Nanobody variants against Pyrobaculum aerophilum MoaC

The target is the probable cyclic pyranopterin monophosphate synthase (MoaC) of Pyrobaculum aerophilum.

Target sequence: MIVDISKKPDVFRYARASANADVKKCNTAVAAKAATVASRYLPFLHPLPLSATAWCKDGKFYVEGIAHWQTGVEMDVLFGVLVGLLGSGAVKIENLRVEIKQKQTTPPIIENVNTSEAPITREGDLVASAYGRMKVVNLDIVKNPVEKGHPIYAAQTAAALNAKRLCELLGGPCPSVQHFKIEIITSDSVEVRTFIKARDITPAPEALFSAGVALLTIWDMIKKYEKDENGQYPYTYISELHLD

Starting nanobody, numbered sequentially like the target: EVQLVESGGGLVQPGGSLTLSCAASGFTFSSYDLAWYRQAPGKKRELVAWINEGGNIVYMKSVKGRFTISRDNAKNSVYLQMNSLRAEDTAVYYCAAEVADDLIDYWGQGTLVTVSS

This is the structural model for those sequences.
């Protein structure tokens, strides 16, 4: 279910997300654009008029966004970080998290930063596997239907669909997916493993993307139960996301 | 002026029951999600139970099967029925209100529940 927001007022919504990754050159242009269209990829997000900015500093990749709208923007900027890092050639991503989420009556200030692009190359095996782990406070909630639906089944569906859609965001040649498999388990965290076979072009970025989308879909579906008393996510984050 | 006022806290023996109430004013109650949080001494505030505008309910594992959240939109009130109480349930209980997918908009002042022999 996409939650009914028809009675919610517009207020200024701000969020900043970050992740650690070892990349040679940051693709901040792809990150900022991806954040603005995140609702087309994460199935329960409301569309909104997001302004987004991305940058890299000290081994971290950042996306921040603002909207004057009915819903928060933290999932949109998380998605921007994920896609931006994949567009930067990342094969290992750590600590993808919301740094801050705010709701304000006055407009927040977003710095204008220069955007950069990195070329995307697709060399590698035609079979790829990825692993992701998300820390959550409320593991039992993940196992059961919530307001938006069943987190695990929704994540499996969103991942399979999105395994075919990363090149819409990155451009360039697209792998033809011949097989996709996903496993999601709940141990002391939410763990995901994706497996993709493709024709002609390595699906390694799609293995990472589909794993990341699965975890972000779960996060979006449980996020109201994960917040602390200040509405922040100090204990909810994707701790690792990497190729096998 | 928005207010959330909890009541019904007190001292109870293990295995006993209490009902907490939260009376709300100053906002459109029927449009908000309501929740109960609790904070034990020296611990962080944690979610206990949550109910949306349409009556969809979520319980944390530690209270599922023992606690029941309900709302009465005509009385602008949310309730927490606590049964089979344990010493670990000793905390200050807070009523909270938020619009879906938002930061928590409003907090109550809290009501103390003490479970001891």
């Amino acid at each position: 279910m996409i939650v009914d927001i028809s009675k919610k007022p517009d207020v200024f919504r701000y969020a900043r997300a970050s992740a650690n990754a070892d990349v040679k050159k940051c693709n901040t242009a792809v990150a900022a654009k991806a954040a603005t269209v995140a609702s087309r990829y994460l199935p329960f997000l409301h569309p909104l008029p997001l302004s987004a900015t991305a940058w890299c500093k000290d081994g971290k990749f950042y996306v921040e966004g603002i909207a004057h709208w009915q819903t928060g923007v933290e999932m949109d900027v998380l998605f921007g970080v994920l896609v931006g890092l994949l567009g930067s050639g990342a094969v290992k991503i750590e600590n993808l998290r919301v740094e801050i989420k705010q709701k304000q009556t006055t407009p927040p200030i977003i710095e204008n930063v220069n955007t950069s692009e990195a070329p995307i190359t697709r060399e590698g095996d035609l079979v790829a596997s990825a692993y992701g782990r998300m820390k959550v406070v409320n593991l039992d909630i993940v196992k059961n239907p919530v307001e938006k639906g069943h987190p695990i089944y929704a994540a499996q569906t969103a991942a399979a669909l999105n395994a075919k859609r990363l090149c819409e965001l990155l451009g360039g040649p697209c792998p033809s997916v011949q097989h996709f498999k996903i496993e999601i388990i709940t141990s002391d965290s939410v763990e995901v493993r994706t497996f993709i076979k493709a024709r002609d072009i390595t699906p390694a970025p799609e293995a990472l993307f589909s794993a990341g989308v699965a975890l972000l879909t779960i996060w979006d579906m449980i996020k109201k139960y994960e917040k602390d008393e200040n509405g922040q996510y100090p204990y909810t984050y994707i701790s690792e996301l990497h190729l096998d | 002026e928005v207010q959330l006022v909890e009541s019904g806290g007190g001292l109870v023996q293990p295995g006993g029951s209490l009902t907490l109430s939260c009376a709300a004013s100053g906002f459109t109650f029927s449009s908000y999600d309501l929740a109960w949080y609790r904070q034990a001494p020296g611990k962080k505030r944690e979610l206990v139970a949550w109910i949306n505008e349409g009556g969809n309910i979520v319980y944390m594992k530690s209270v599922k099967g023992r606690f029941t959240i309900s709302r009465d939109n005509a009385k602008n009130s949310v309730y927490l029925q606590m049964n089979s109480l344990r010493a670990e349930d000793t905390a200050v209980y807070y009523c909270a209100a938020e619009v879906a997918d938002d930061l928590i908009d409003y907090w109550g002042q809290g009501t103390l529940v003490t479970v001891s022999s």

All structures and binding effects described here are computed, and none has been measured.

1. What happens when the binder's CDR3 takes the mutation valine 99 to histidine? Prediction: the variant scores about level with the starting design, which remains the template. Like valine, histidine rests against target Lys8, so the ring finds no new partner.

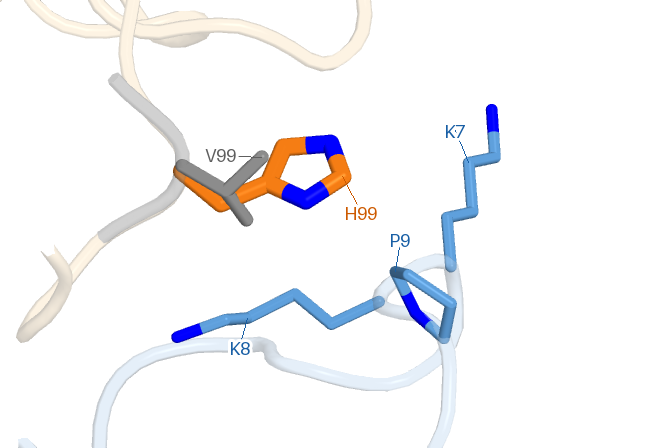
Valine 99 to histidine, with the old side chain in gray, the new one in orange, and target Lys7, Lys8 and Pro9 in blue. Here and below, any dashes link polar atoms that lie close in one sampled model; some don't hold up in repeat predictions, and the text doesn't count them.

2. How does serine 31 to tyrosine, in CDR1, fare? Prediction: affinity is expected to stay much the same, and the template is kept. Ser31 only grazes target Lys7, whereas tyrosine lies against it. Elsewhere, binder Asp101 loses its salt bridge to target Lys148, which may offset the added contact.

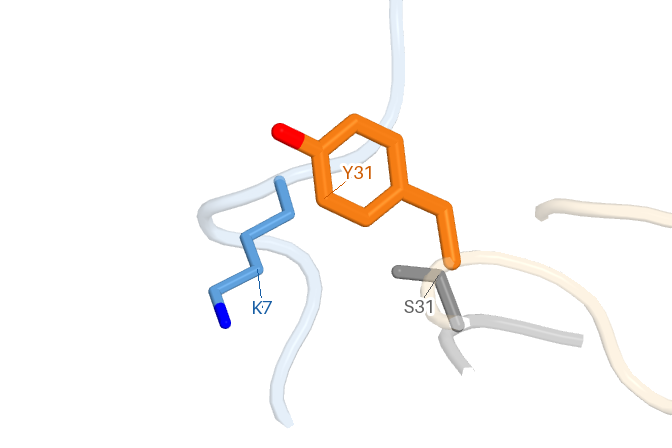
Serine 31 to tyrosine, beside target Lys7.

3. What does valine 99 to glutamine do? Prediction: the score hardly moves, so valine stays. Glutamine is longer and can form hydrogen bonds, yet here it simply leans on target Lys8 as valine does.

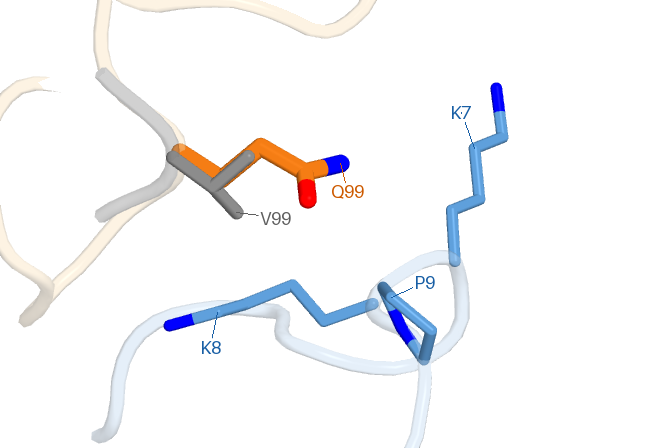
Valine 99 to glutamine, with target Lys7, Lys8 and Pro9.

4. What about valine 99 to tyrosine? Prediction: this variant scores slightly above the template and replaces it. Tyr99 keeps the contact with target Lys8 and hydrogen-bonds to it through its own backbone. It also reaches target Lys7, bonding to that residue's backbone. Fuller contact with this loop may explain the small gain.

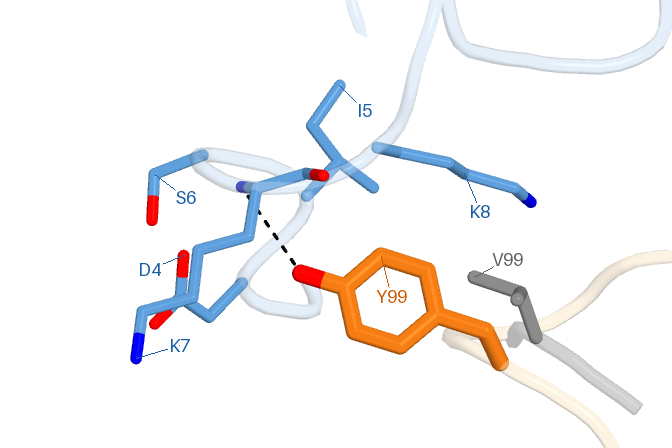
Valine 99 to tyrosine, along target Asp4 through Lys8.

5. What follows from glutamate 98 to glutamine, in CDR3? Prediction: computed affinity falls, and Glu98 is retained. Glutamate forms a salt bridge with target Lys227, while glutamine only brushes target Lys224 and Lys227. Since the side chains are similar in size, the missing negative charge is the likely cause.

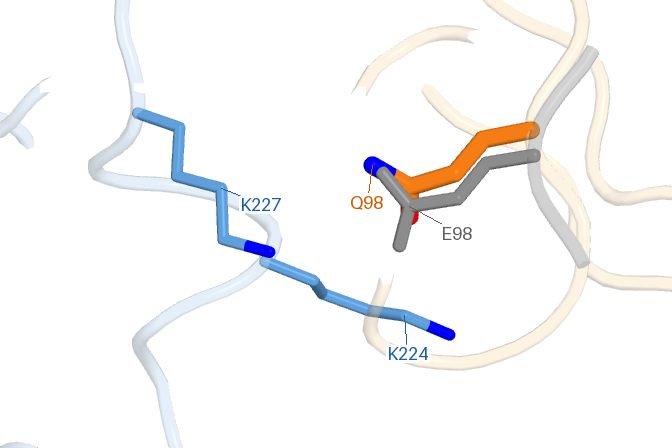
Glutamate 98 to glutamine, near target Lys224 and Lys227.

6. How does the binder respond to asparagine 56 to arginine, in CDR2? Prediction: it is expected to bind more weakly, so the template stands. Asn56 makes only glancing contact with target Glu147. Arginine lies along target Val146 and Glu147 and hydrogen-bonds to the backbone of Pro145. However, binder Asn52 loses its hydrogen bond to target Glu147, suggesting that the larger side chain disturbs the local fit.

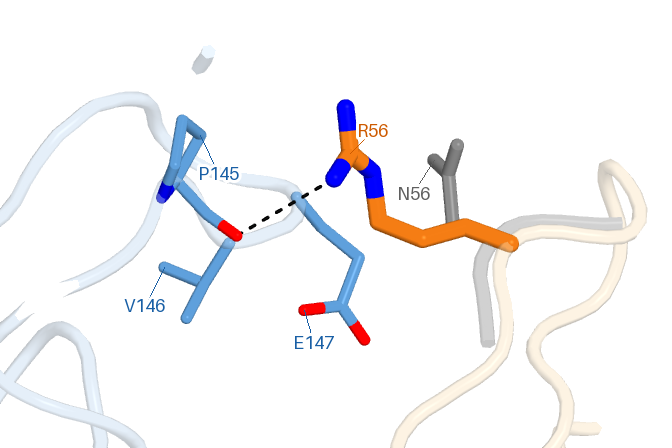
Asparagine 56 to arginine, with target Pro145, Val146 and Glu147.

7. What is the effect of tryptophan 50 to isoleucine, also in CDR2? Prediction: the variant roughly ties with the template and is not adopted. Both side chains sit against Lys224 and Tyr225 in a target helix, so tryptophan's large ring seems unnecessary for reaching them.

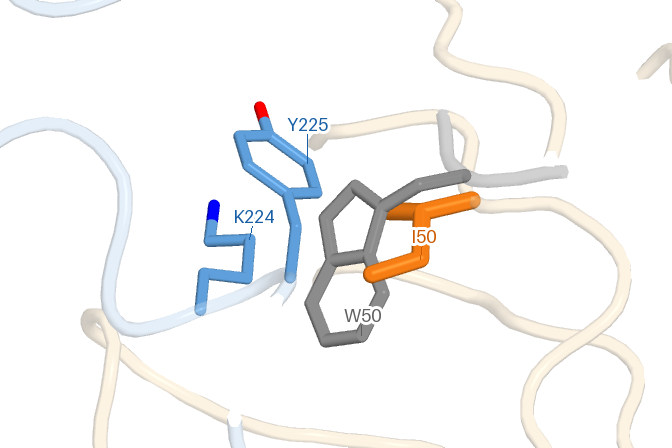
Tryptophan 50 to isoleucine, beside target Lys224 and Tyr225.

8. How does tryptophan 50 to tyrosine compare? Prediction: the variant is superior by the score and becomes the template. Tyrosine meets the same target residues, Lys224 and Tyr225, while binder Asn56 settles against target Glu147. A smaller ring with a polar tip may suit this partly charged surface, though the contacts alone do not explain the gain.

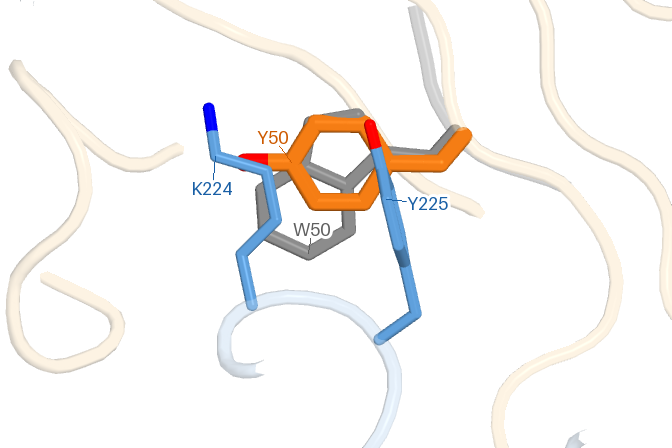
Tryptophan 50 to tyrosine, beside target Lys224 and Tyr225.

9. What happens with aspartate 101 to glutamate and leucine 103 to phenylalanine together, in CDR3? Prediction: the variant scores far above the template, and both mutations are carried forward. Like aspartate, Glu101 forms a salt bridge with target Lys148 and lies against Lys223 and Lys224. It also touches target Val3 and sits near the like-charged Asp220. Phe103 keeps leucine's contacts with target Lys101, Lys103 and Gly231 and adds Gln102 and Asn230. New backbone hydrogen bonds link binder Ala100 to target Lys224 and binder Asp102 to target Lys101. The longer acid and broader ring may seat the loop more snugly, but neither mutation can be credited separately.

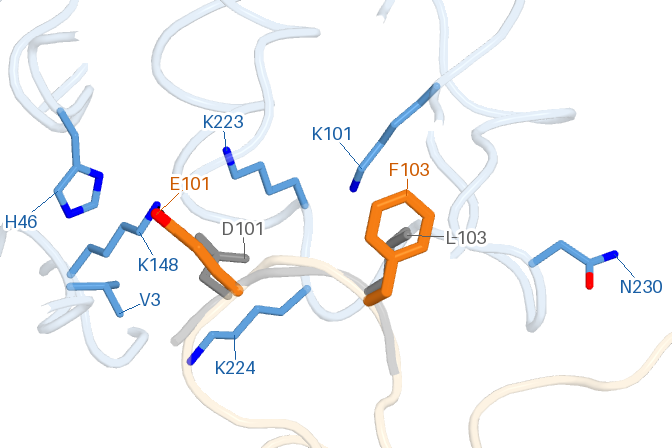
Aspartate 101 to glutamate and leucine 103 to phenylalanine, among target residues including Val3, Lys101, Lys148, Lys223, Lys224 and Asn230.

10. What does tyrosine 50 to valine do? Prediction: modelled affinity falls, and Tyr50 stays. Valine still touches target Tyr225 but loses tyrosine's contact with Lys224, probably because it is too short to span both.

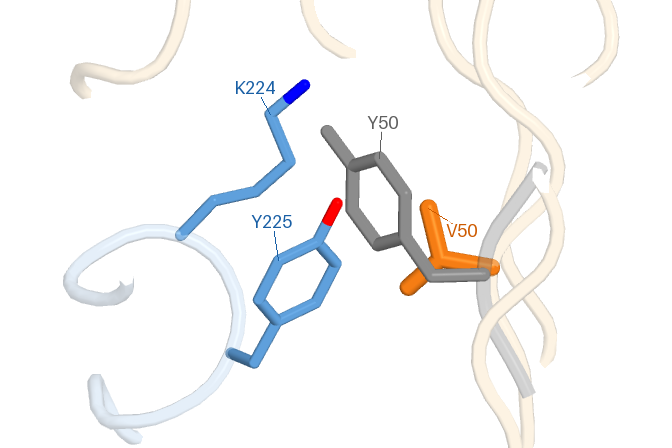
Tyrosine 50 to valine, with target Lys224 and Tyr225.

11. How does asparagine 56 to phenylalanine fare? Prediction: the variant is inferior by the score and is set aside. In this template, Asn56 rests against target Glu147 and hydrogen-bonds to its backbone. Phenylalanine trades those interactions for contact with target Pro145 and Val146. Together with the arginine result, this suggests that a compact polar residue fits here better than a bulky one.

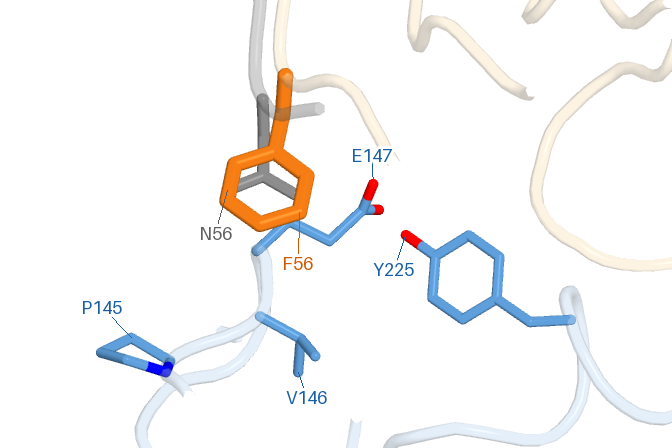
Asparagine 56 to phenylalanine, with target Pro145, Val146, Glu147 and Tyr225.

12. What comes of alanine 100 to glycine, in CDR3? Prediction: the variant is expected to bind more tightly and takes over as the template. Glycine gives up alanine's backbone hydrogen bond to target Lys224 and only skims the surface. Its neighbors gain, however: binder Tyr99 hydrogen-bonds to target Asp4 and, through its backbone, to Lys8, while binder Glu101 forms a salt bridge with target Lys223. Glycine's small size and flexibility may let the loop settle into these interactions.

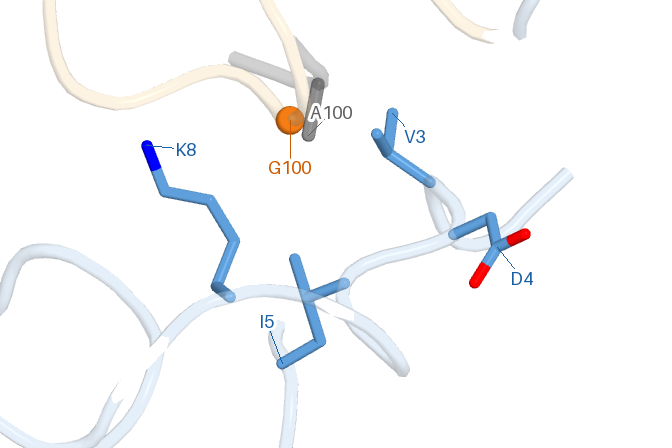
Alanine 100 to glycine, near target Val3, Asp4, Ile5 and Lys8.

13. What about tyrosine 50 to methionine? Prediction: this variant scores below the template, which keeps tyrosine. Methionine also contacts target Lys224 and Tyr225, so its direct partners do not explain the drop. Binder Asn56 loses its hydrogen bond to target Glu147, and binder Glu101 its salt bridge to target Lys223. A flexible chain may support the surrounding interface less well than tyrosine does.

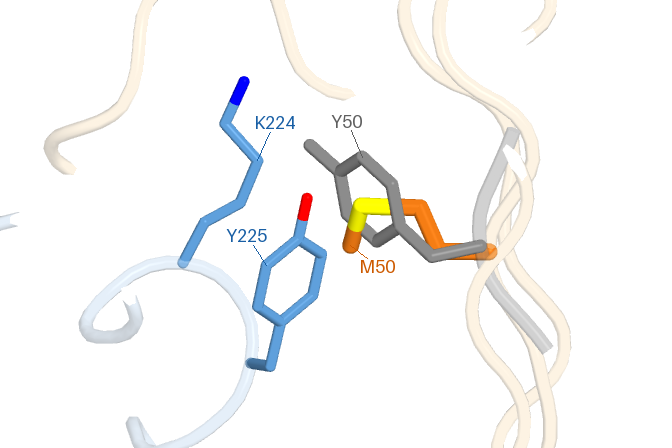
Tyrosine 50 to methionine, with target Lys224 and Tyr225.

14. What is the effect of tyrosine 99 to leucine? Prediction: computed affinity is about unchanged, and Tyr99 remains. Leucine loses the contacts with target Asp4 and Ile5, along with tyrosine's side-chain hydrogen bonds. It still lies against target Lys7 and Lys8 and keeps the backbone hydrogen bond to Lys8, suggesting that these shared interactions matter more than the hydroxyl group.

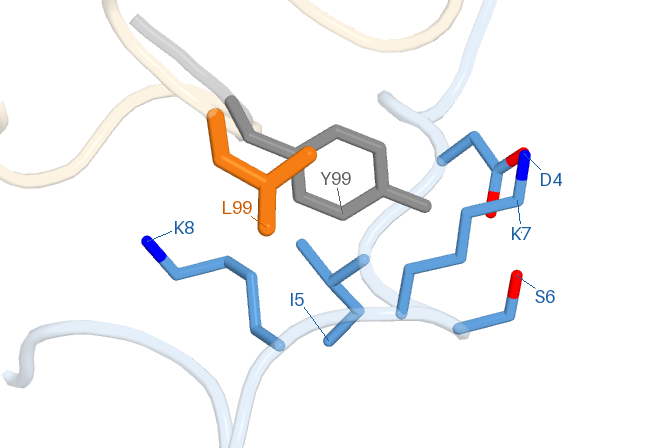
Tyrosine 99 to leucine, along target Asp4 through Lys8.

The best design is variant 12, which scores far above the start and has a confidently predicted interface. It carries tryptophan 50 to tyrosine, valine 99 to tyrosine, alanine 100 to glycine, aspartate 101 to glutamate and leucine 103 to phenylalanine.

Final sequence: EVQLVESGGGLVQPGGSLTLSCAASGFTFSSYDLAWYRQAPGKKRELVAYINEGGNIVYMKSVKGRFTISRDNAKNSVYLQMNSLRAEDTAVYYCAAEYGEDFIDYWGQGTLVTVSS

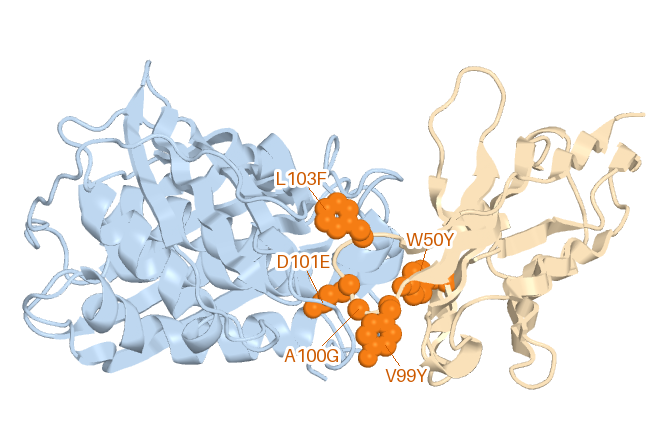
The whole final complex, with the target in pale blue, the binder in pale orange and the side chains that differ from the start as orange spheres.

Against this lysine-rich site, the predictions favor an acidic CDR3. Binder Glu98 pairs with target Lys227, Glu101 with target Lys148 and Lys223, Asp102 with target Lys8 and Arg13, and Asp105 with target Lys8 and Lys103, although the need for a charge is tested only at 98. The largest predicted gain comes from Glu101 and Phe103 together. Glycine is preferred to alanine at binder position 100, while tyrosine and leucine serve about equally at 99, both reaching target Lys7 and Lys8.

In CDR2, the predictions favor tyrosine at 50, against target Lys224 and Tyr225, and a compact, polar asparagine at 56, beside target Glu147. They argue against neutralizing binder Glu98, placing bulky arginine or phenylalanine at 56, or replacing Tyr50 with valine or methionine. Extra contact alone, as with tyrosine at 31, need not raise predicted affinity.